The target is SsrA-binding protein (SmpB), which works with tmRNA to rescue stalled bacterial ribosomes. The site is a surface of strands and adjoining loops, bordered by helices, and the binder is a helical miniprotein of 69 residues.

Target sequence: MKDKHSDLVSNRRATHDYEILETFETGIVLQGTEIKSIRDHGATLQDAYVKVIHNELWLIGCNIAHYRFGNIHNHEEKRDRKLLMHKREIKKCKGAIQEKGLALIPLALYLKQGRIKVRIAIAKGKKSFDKRADLKERDDKRQMQQALKQQQY

Starting binder: GEEDEEEEGEDAFDAAQRFIDMVEEGKSAKSLRRAARRLRRLIEKEDISADTFLQEVDQIVEARAKAEQ

The two are predicted to dock like this:
């Protein structure tokens, strides 16, 4: 009800730089010191992105600061982190990132039922400053649509 | 529906984090093995892509079992 999904970390610049097309909930594998650091506001998603490697998702470049009171060996702050996702959703993500201008980005780390989850998105960049790339994309898209309509070859 | 009547409605994501929590709490290899079996079942049933994670799970269980010898 009121305590639904509270974001522990949000990637605000991503939503300004990208048009969000579709979002997904993922699980994340975390060490205890990482969980404590995230709860202590020690994480940022600003430079992070998501890659599909061998049909698995990886959160790349997410910085989780060392936990201030960690007596166990603290984690590596920018280590690559595995994400858990349904295969059918990964298939969507793989298909989407093959299209120019689309990327996988993390939007938030949030609590759900006491566990940290990662919201990721298929997103389209809002930068249209490169007119040549935009013209090429439009041209490729038109050709592909023509091929699909007249595809008997 | 084919909802498996999971106790408490645990899904694969929850089971994955619960396994890690149990590792850090120092649970026995027997407890971890049971949790790993449930986790693997949920991952397969829900069609989750988790091959490298499951390999890590197996390694953790084996390491705990070895430490208990």
């Amino acid at each position: 009800m009121k305590d639904k999904h509270s974001d522990l970390v949000s990637n605000r610049r991503a939503t300004h730089d990208y048009e969000i097309l579709e979002t997904f909930e993922t699980g994340i594998v975390l060490q205890g010191t990482e969980i404590k650091s995230i709860r202590d506001h020690g994480a940022t998603l600003q430079d992070a992105y998501v890659k599909v490697i061998h049909n698995e998702l990886w959160l790349i470049g997410c910085n989780i600061a060392h936990y201030r009171f960690g007596n166990i060996h603290n984690h590596e702050e920018k280590r690559d982190r595995k994400l858990l996702m349904h295969k059918r959703e990964i298939k969507k993500c793989k298909g989407a990132i093959q299209e120019k201008g689309l990327a996988l980005i993390p939007l938030a780390l949030y609590l759900k039922q006491g566990r940290i989850k990662v919201r990721i998105a298929i997103a389209k960049g809002k930068k249209s400053f490169d007119k040549r790339a935009d013209l090429k994309e439009r041209d490729d898209k038109r050709q592909m649509q023509q091929a699909l309509k007249q595809q008997q070859y | 529906g084919e909802e498996d009547e999971e106790e408490e409605g645990e899904d694969a994501f929850d089971a994955a984090q619960r396994f890690i929590d149990m590792v850090e709490e120092g649970k026995s290899a027997k407890s971890l093995r049971r949790a790993a079996r449930r986790l693997r079942r949920l991952i397969e049933k829900e069609d989750i892509s988790a091959d490298t994670f499951l390999q890590e799970v197996d390694q953790i269980v084996e390491a705990r079992a070895k430490a208990e010898q």

No experiment lies behind what follows, since every structure and every change in binding is a computed prediction. Each variant is built on the incumbent, the best design so far, and compared with it. Mutations always refer to the binder.

What does F13Y+D21A do in the first helix? Computed binding is essentially unchanged, and the starting design remains the incumbent. Tyrosine covers most of the same patch as phenylalanine, including target G27, L84 and M85. Alanine gives up the salt bridge to target R115, which suggests that this charge pair is dispensable here.

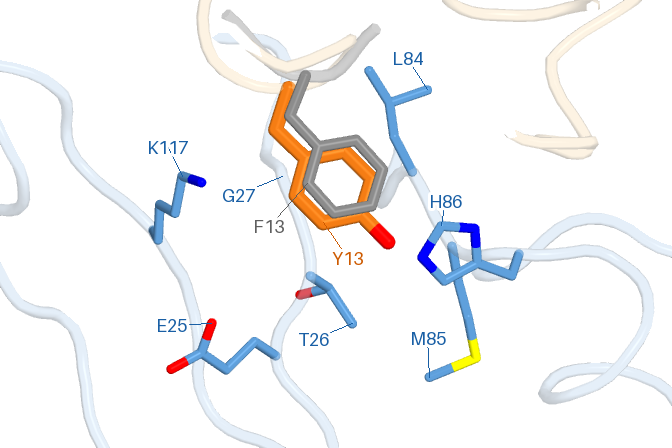
F13Y beside target G27, L84 and M85, with the old side chain gray, the new one orange and target residues blue. Dashes in these pictures mark polar contacts in a single prediction; the text goes by what most predictions agree on, which may be fewer bonds.

How does S49A+E56A fare? It brings a predicted gain and becomes the incumbent. In the binder's loop, A49 loses serine's hydrogen bond to target N55 but keeps the backbone pairing with target M85. In the third helix, A56 gives up a salt bridge to target K82. Lost contacts do not explain a gain, and neither mutation can be credited alone.

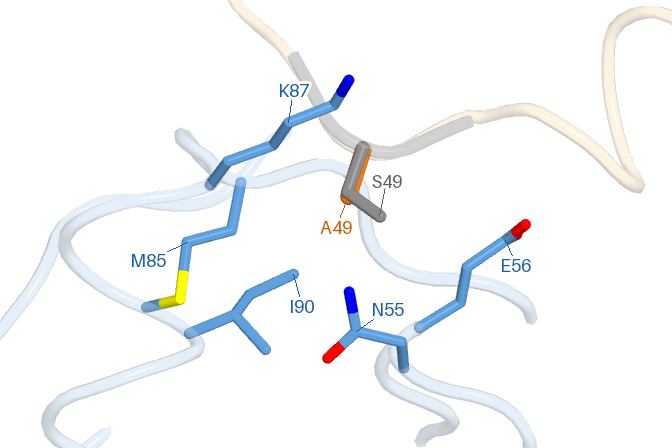
S49A near target N55, M85 and K87, with the old binder laid onto the new pose.

What comes of E24Y+A50P? The predicted loss is large, and the variant cannot be placed on the target with confidence. Binder E24 had rested against target Q31 and hydrogen-bonded to the backbone of G32, while binder A50 only grazed target E56 and L84. Tyrosine may fit poorly, or proline may distort the loop.

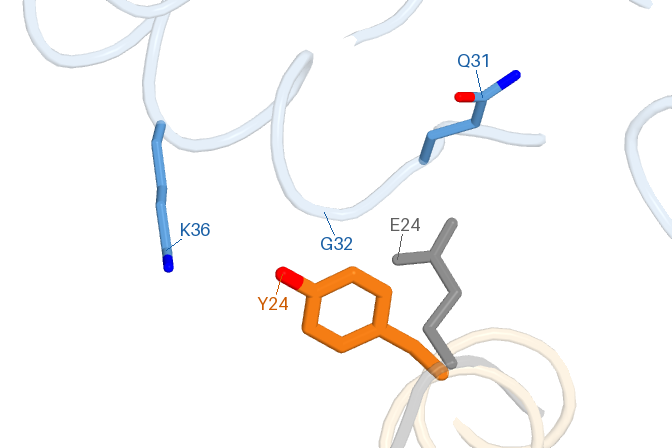
E24Y near target Q31, G32 and K36, with the variant laid onto the earlier design's pose.

Does F13M+A63E change anything? Computed binding holds about level, so the incumbent stays. Flexible, nonpolar methionine keeps phenylalanine's contacts with target G27, L84 and K117 and also reaches T26, so a ring seems unnecessary. Binder position 63 has no lasting target contact in either form.

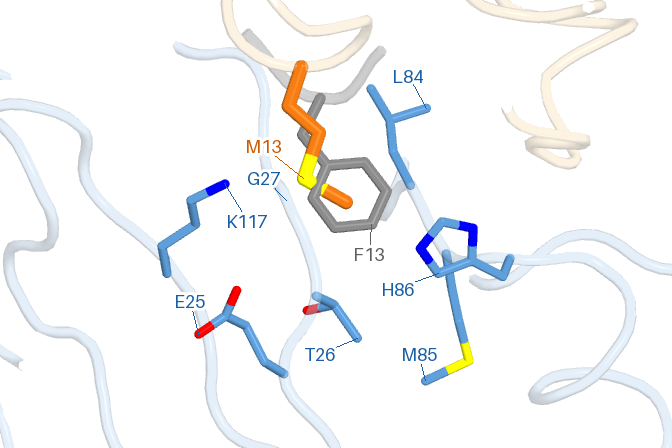
F13M among target T26, G27, L84 and K117.

What about F13N+A49D? This pair is predicted to weaken binding. The smaller, polar N13 no longer reaches target K117. Binder D49 hydrogen-bonds to target N55, but it loses the backbone pairing with target M85 and brings a negative charge close to target E56. Binder I48 also slips off target H86, so a disturbed loop may contribute.

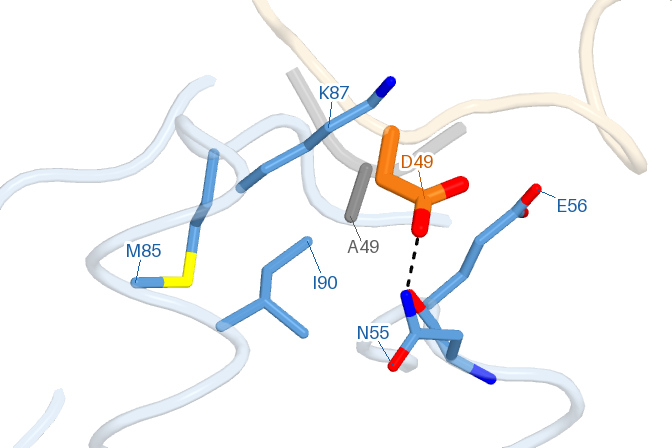
A49D beside target N55, E56, M85 and K87.

Where does D14Q+E46N lead? Computed binding goes down sharply, and no reliable bound arrangement emerges. Binder D14 had leaned on target R115, and binder E46 had brushed target H86. Both mutations remove a negative charge near basic parts of the target, which may matter more than those modest contacts suggest.

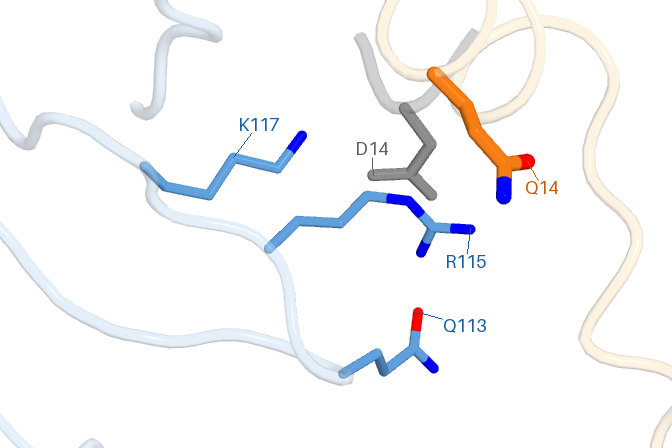
D14Q near target Q113, R115 and K117.

How does the complex respond to R18K+A50F? Affinity is expected to fall steeply, with the binder's placement left uncertain. Binder R18 had only skimmed target R115, and lysine preserves its charge. The more drastic change is the ring at binder position 50, which may find too little room beside target E56 and L84.

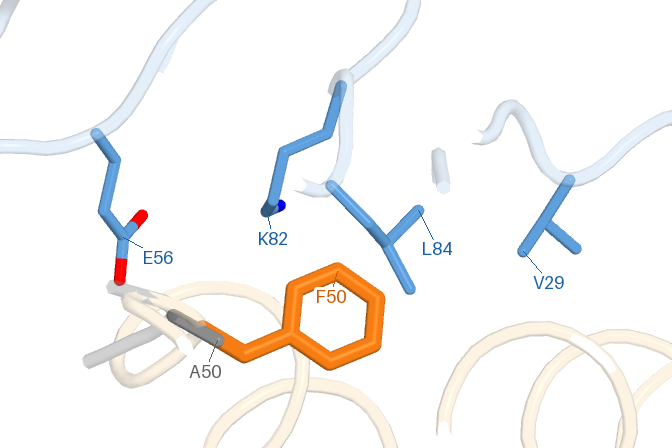
A50F near target V29, E56, K82 and L84.

What is the effect of F53L+I60V in the third helix? It is a predicted loss. Binder F53 lay against target V29 and K82, whereas leucine touches K82 and L84 and leaves V29. The broad ring may cover this nonpolar spot better. Position 60 makes no lasting target contact here, though trimming it could affect the binder's own packing.

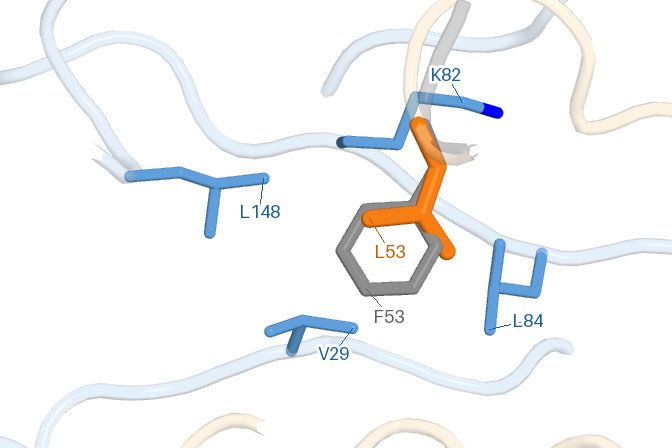
F53L among target V29, K82 and L84.

What happens with D47Y+A50V+A56F? A large predicted loss follows, without a trustworthy model of the complex. Binder D47 had held target K87 through backbone pairing, packing and a salt bridge, which tyrosine cannot form. The other mutations add bulk where alanines had only lightly met the target, so any of the three could be responsible.

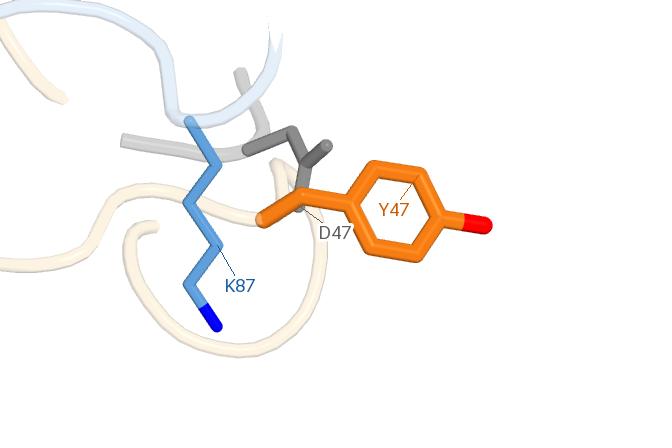
D47Y beside target K87.

How does I48V+Q55R compare? Computed binding goes up, making this the new incumbent. Binder I48 had pressed against target M85 and H86, while the shorter valine makes only light contact along L84 to K87. Binder position 55 has no steady partner before or after. The contacts leave this gain unexplained.

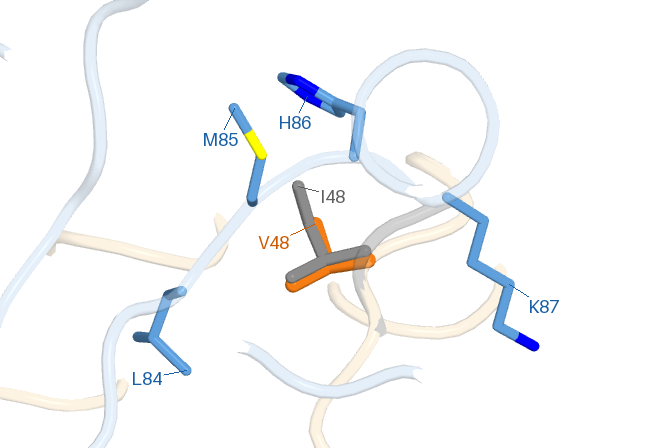
I48V alongside target L84, M85, H86 and K87.

What follows from Q17T+A63G? The pair is expected to reduce affinity greatly. Binder Q17 had lain against target V29 and R115 and hydrogen-bonded to the backbone of L30. Threonine keeps only the R115 contact, and binder D21 loses its salt bridge to that residue. Glutamine's reach probably matters, although glycine could also loosen the third helix.

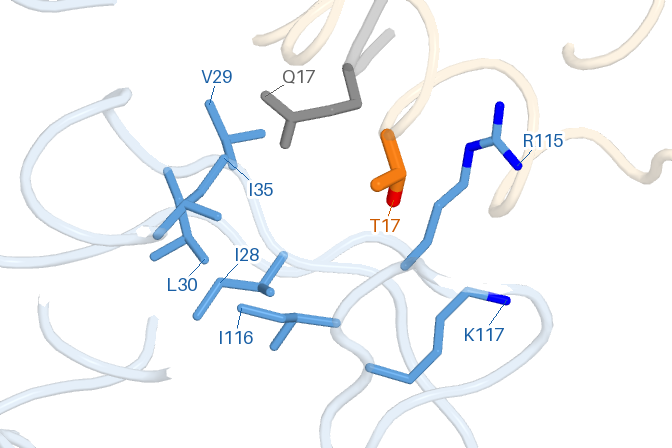
Q17T near target V29, L30 and R115.

What does F13M+E44K+A63E yield? Computed binding goes down. Binder M13 trades contact with target M85 for T26, binder E46 gains a backbone hydrogen bond to target H86, and positions 44 and 63 stay off the interface. Since F13M+A63E was neutral earlier, the charge reversal at 44 is a suspect, but the incumbent has changed since then.

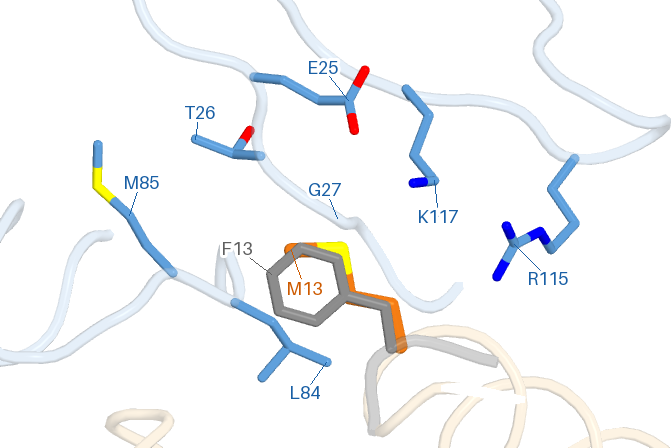
F13M near target T26, G27, L84 and M85.

And A50E+D51Y, where the loop enters the third helix? This is predicted to weaken binding severely, and the docking becomes unreliable. Binder D51 had made a backbone hydrogen bond to target E56 despite their like charges. Tyrosine removes that charge, but binder E50 adds one nearby. Every replacement of A50 has accompanied such a collapse, suggesting a tight space, though none was tested alone.

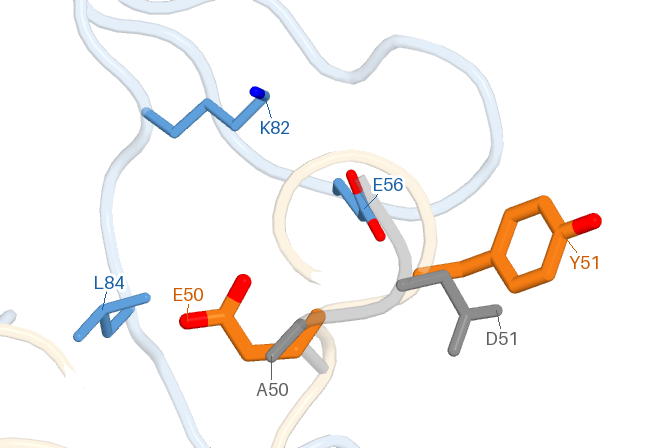
D51Y and A50E near target E56, K82 and L84.

How does F13M+D21L+A63E turn out? The result is a predicted loss. Binder M13 again covers target T26, G27 and L84, and L21 exchanges the salt bridge with target R115 for nonpolar contact with I35. Binder Q17 shifts its hydrogen bond from target L30 to I116, while binder E24 leaves target Q31 and pairs with K36. These exchanges point to no clear cause.

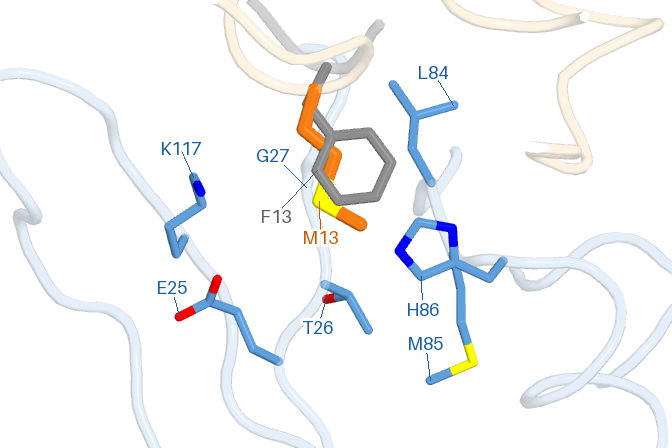
F13M against target T26, G27 and L84.

What does F13M+A15L+D21L do? It is expected to enhance affinity and takes over as the incumbent. Binder M13 and L21 sit as in the previous variant, while binder E7 gains a salt bridge to target R115, D14 settles against that arginine, and Q17 now bonds to the backbone of target I28. The two variants differ only at binder positions 15 and 63, both away from the target. The benefit of having L15 and retaining A63 is therefore probably indirect, perhaps through the binder's own packing.

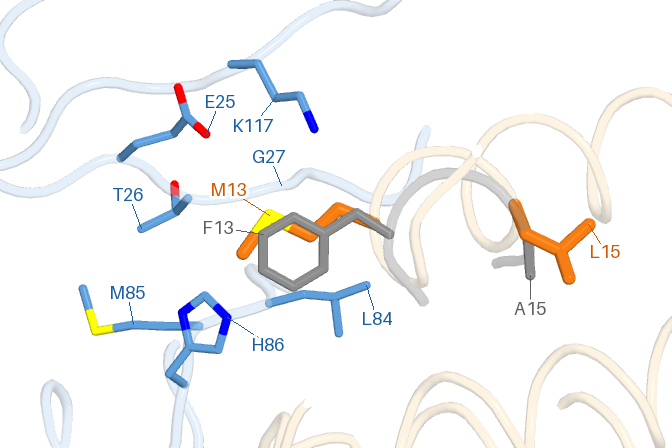
F13M and A15L, shown with target T26, G27 and L84.

What about A12L+L21W+E46N? Computed binding drops a long way. Tryptophan only grazes target I35, where leucine had fitted against it. Binder E7 loses its salt bridge to target R115, and binder D14 switches its own from K117 to R115. L12 has no steady target contact, and N46 makes a backbone hydrogen bond to target H86. The bulky ring may displace the helix, but E46N also featured in an earlier large predicted loss.

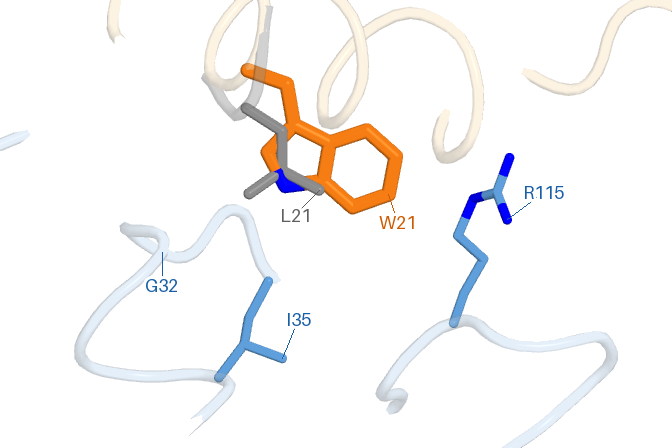
L21W near target G32, I35 and R115.

Does L21I+V48I make a difference? Predicted binding is much the same, and the incumbent is kept. Binder I21 still meets target I35, and the restored I48 rests on target L84, M85 and H86. Either position appears to accept a similar branched side chain, which cautions against crediting valine for the earlier gain.

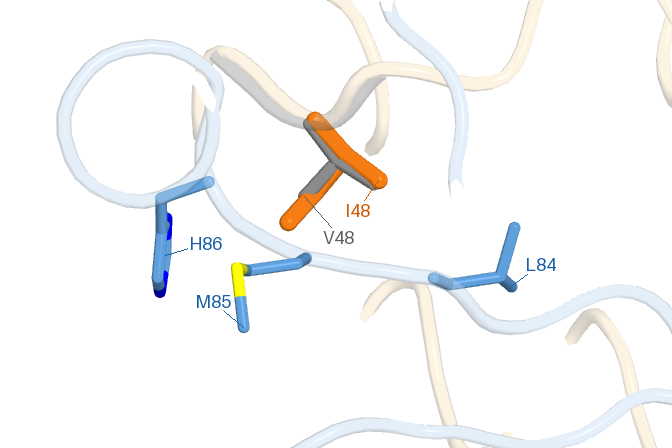
V48I alongside target L84, M85 and H86.

What results from I20F+E24N+T52R? The combination is expected to reduce affinity. Binder F20 keeps target V29 but loses Y153, and the shorter N24 no longer hydrogen-bonds to target G32. Binder R52 reaches target H54 and retains its backbone bond to target E56, but gives up threonine's side-chain bond to E56 and its contact with W58. The new contacts apparently fail to compensate.

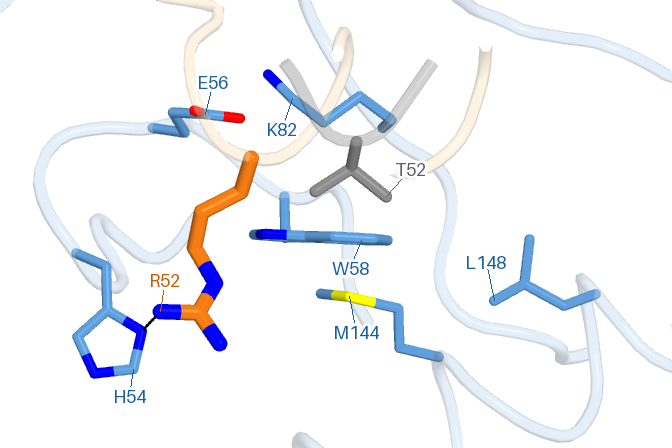
T52R among target H54, E56 and W58.

How does L21I+A49L+I60V perform? It gives a large predicted loss. Binder I21 stays on target I35, and V60 loses a faint contact with target Y153. Binder L49 keeps the backbone pairing with target M85 and now presses on N55, E56, K87 and I90. Those extra contacts may represent crowding, although I60V also appeared in an earlier predicted loss.

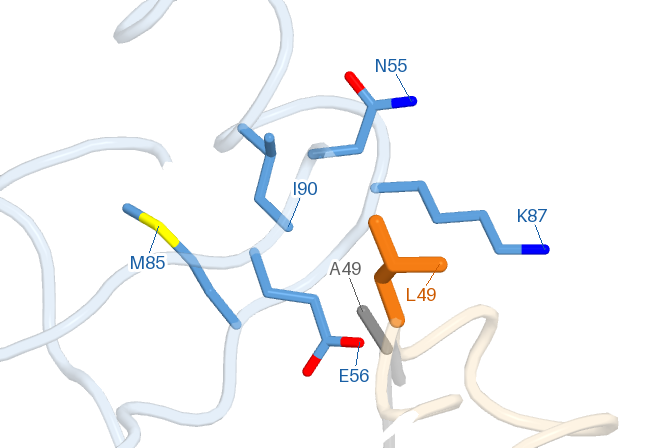
A49L among target N55, E56, K87 and I90.

The best design overall carries F13M+A15L+D21L+I48V+S49A+Q55R+E56A. Its modelled interface is confident, and it is predicted to bind far better than the starting design.

Final binder: GEEDEEEEGEDAMDLAQRFILMVEEGKSAKSLRRAARRLRRLIEKEDVAADTFLRAVDQIVEARAKAEQ

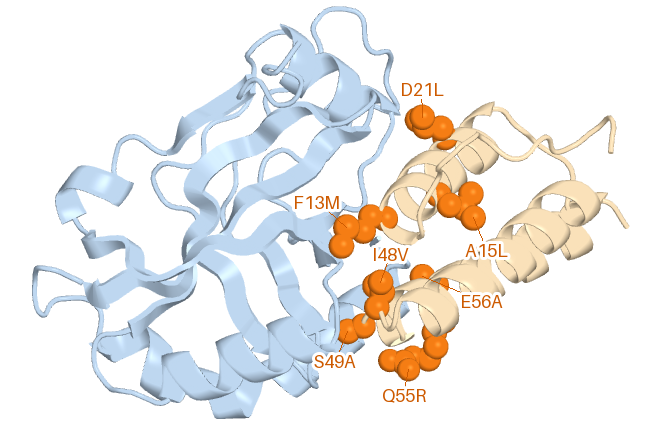
The final complex, with the target pale blue, the binder pale orange and the side chains that differ from the start as orange spheres.

For this target, the predictions favor a first helix that combines nonpolar packing with hydrogen bonds to the target's backbone. Binder position 13 suits methionine or an aromatic ring over target G27 and L84. I20 covers target V29, and leucine or isoleucine at 21 can meet target I35. Binder Q17 and E24 supply the reach for backbone bonds, while the acidic E7 and D14 pair with target R115 and K117.

In the binder's loop, the predictions favor backbone pairing from D47 to target K87 and from A49 to target M85, with valine or isoleucine at 48 and alanine at 50. In the third helix, they favor T52 against target E56 and W58, and an aromatic F53 against target V29.

They disfavor larger side chains at binder positions 49 and 50, tryptophan at 21, shorter ones at 17, 24 and 60, and removing the acids at 14, 46 and 47. These are inferences from mutations made in combination. Added contacts alone do not ensure a predicted gain, and residues away from the interface can change the outcome.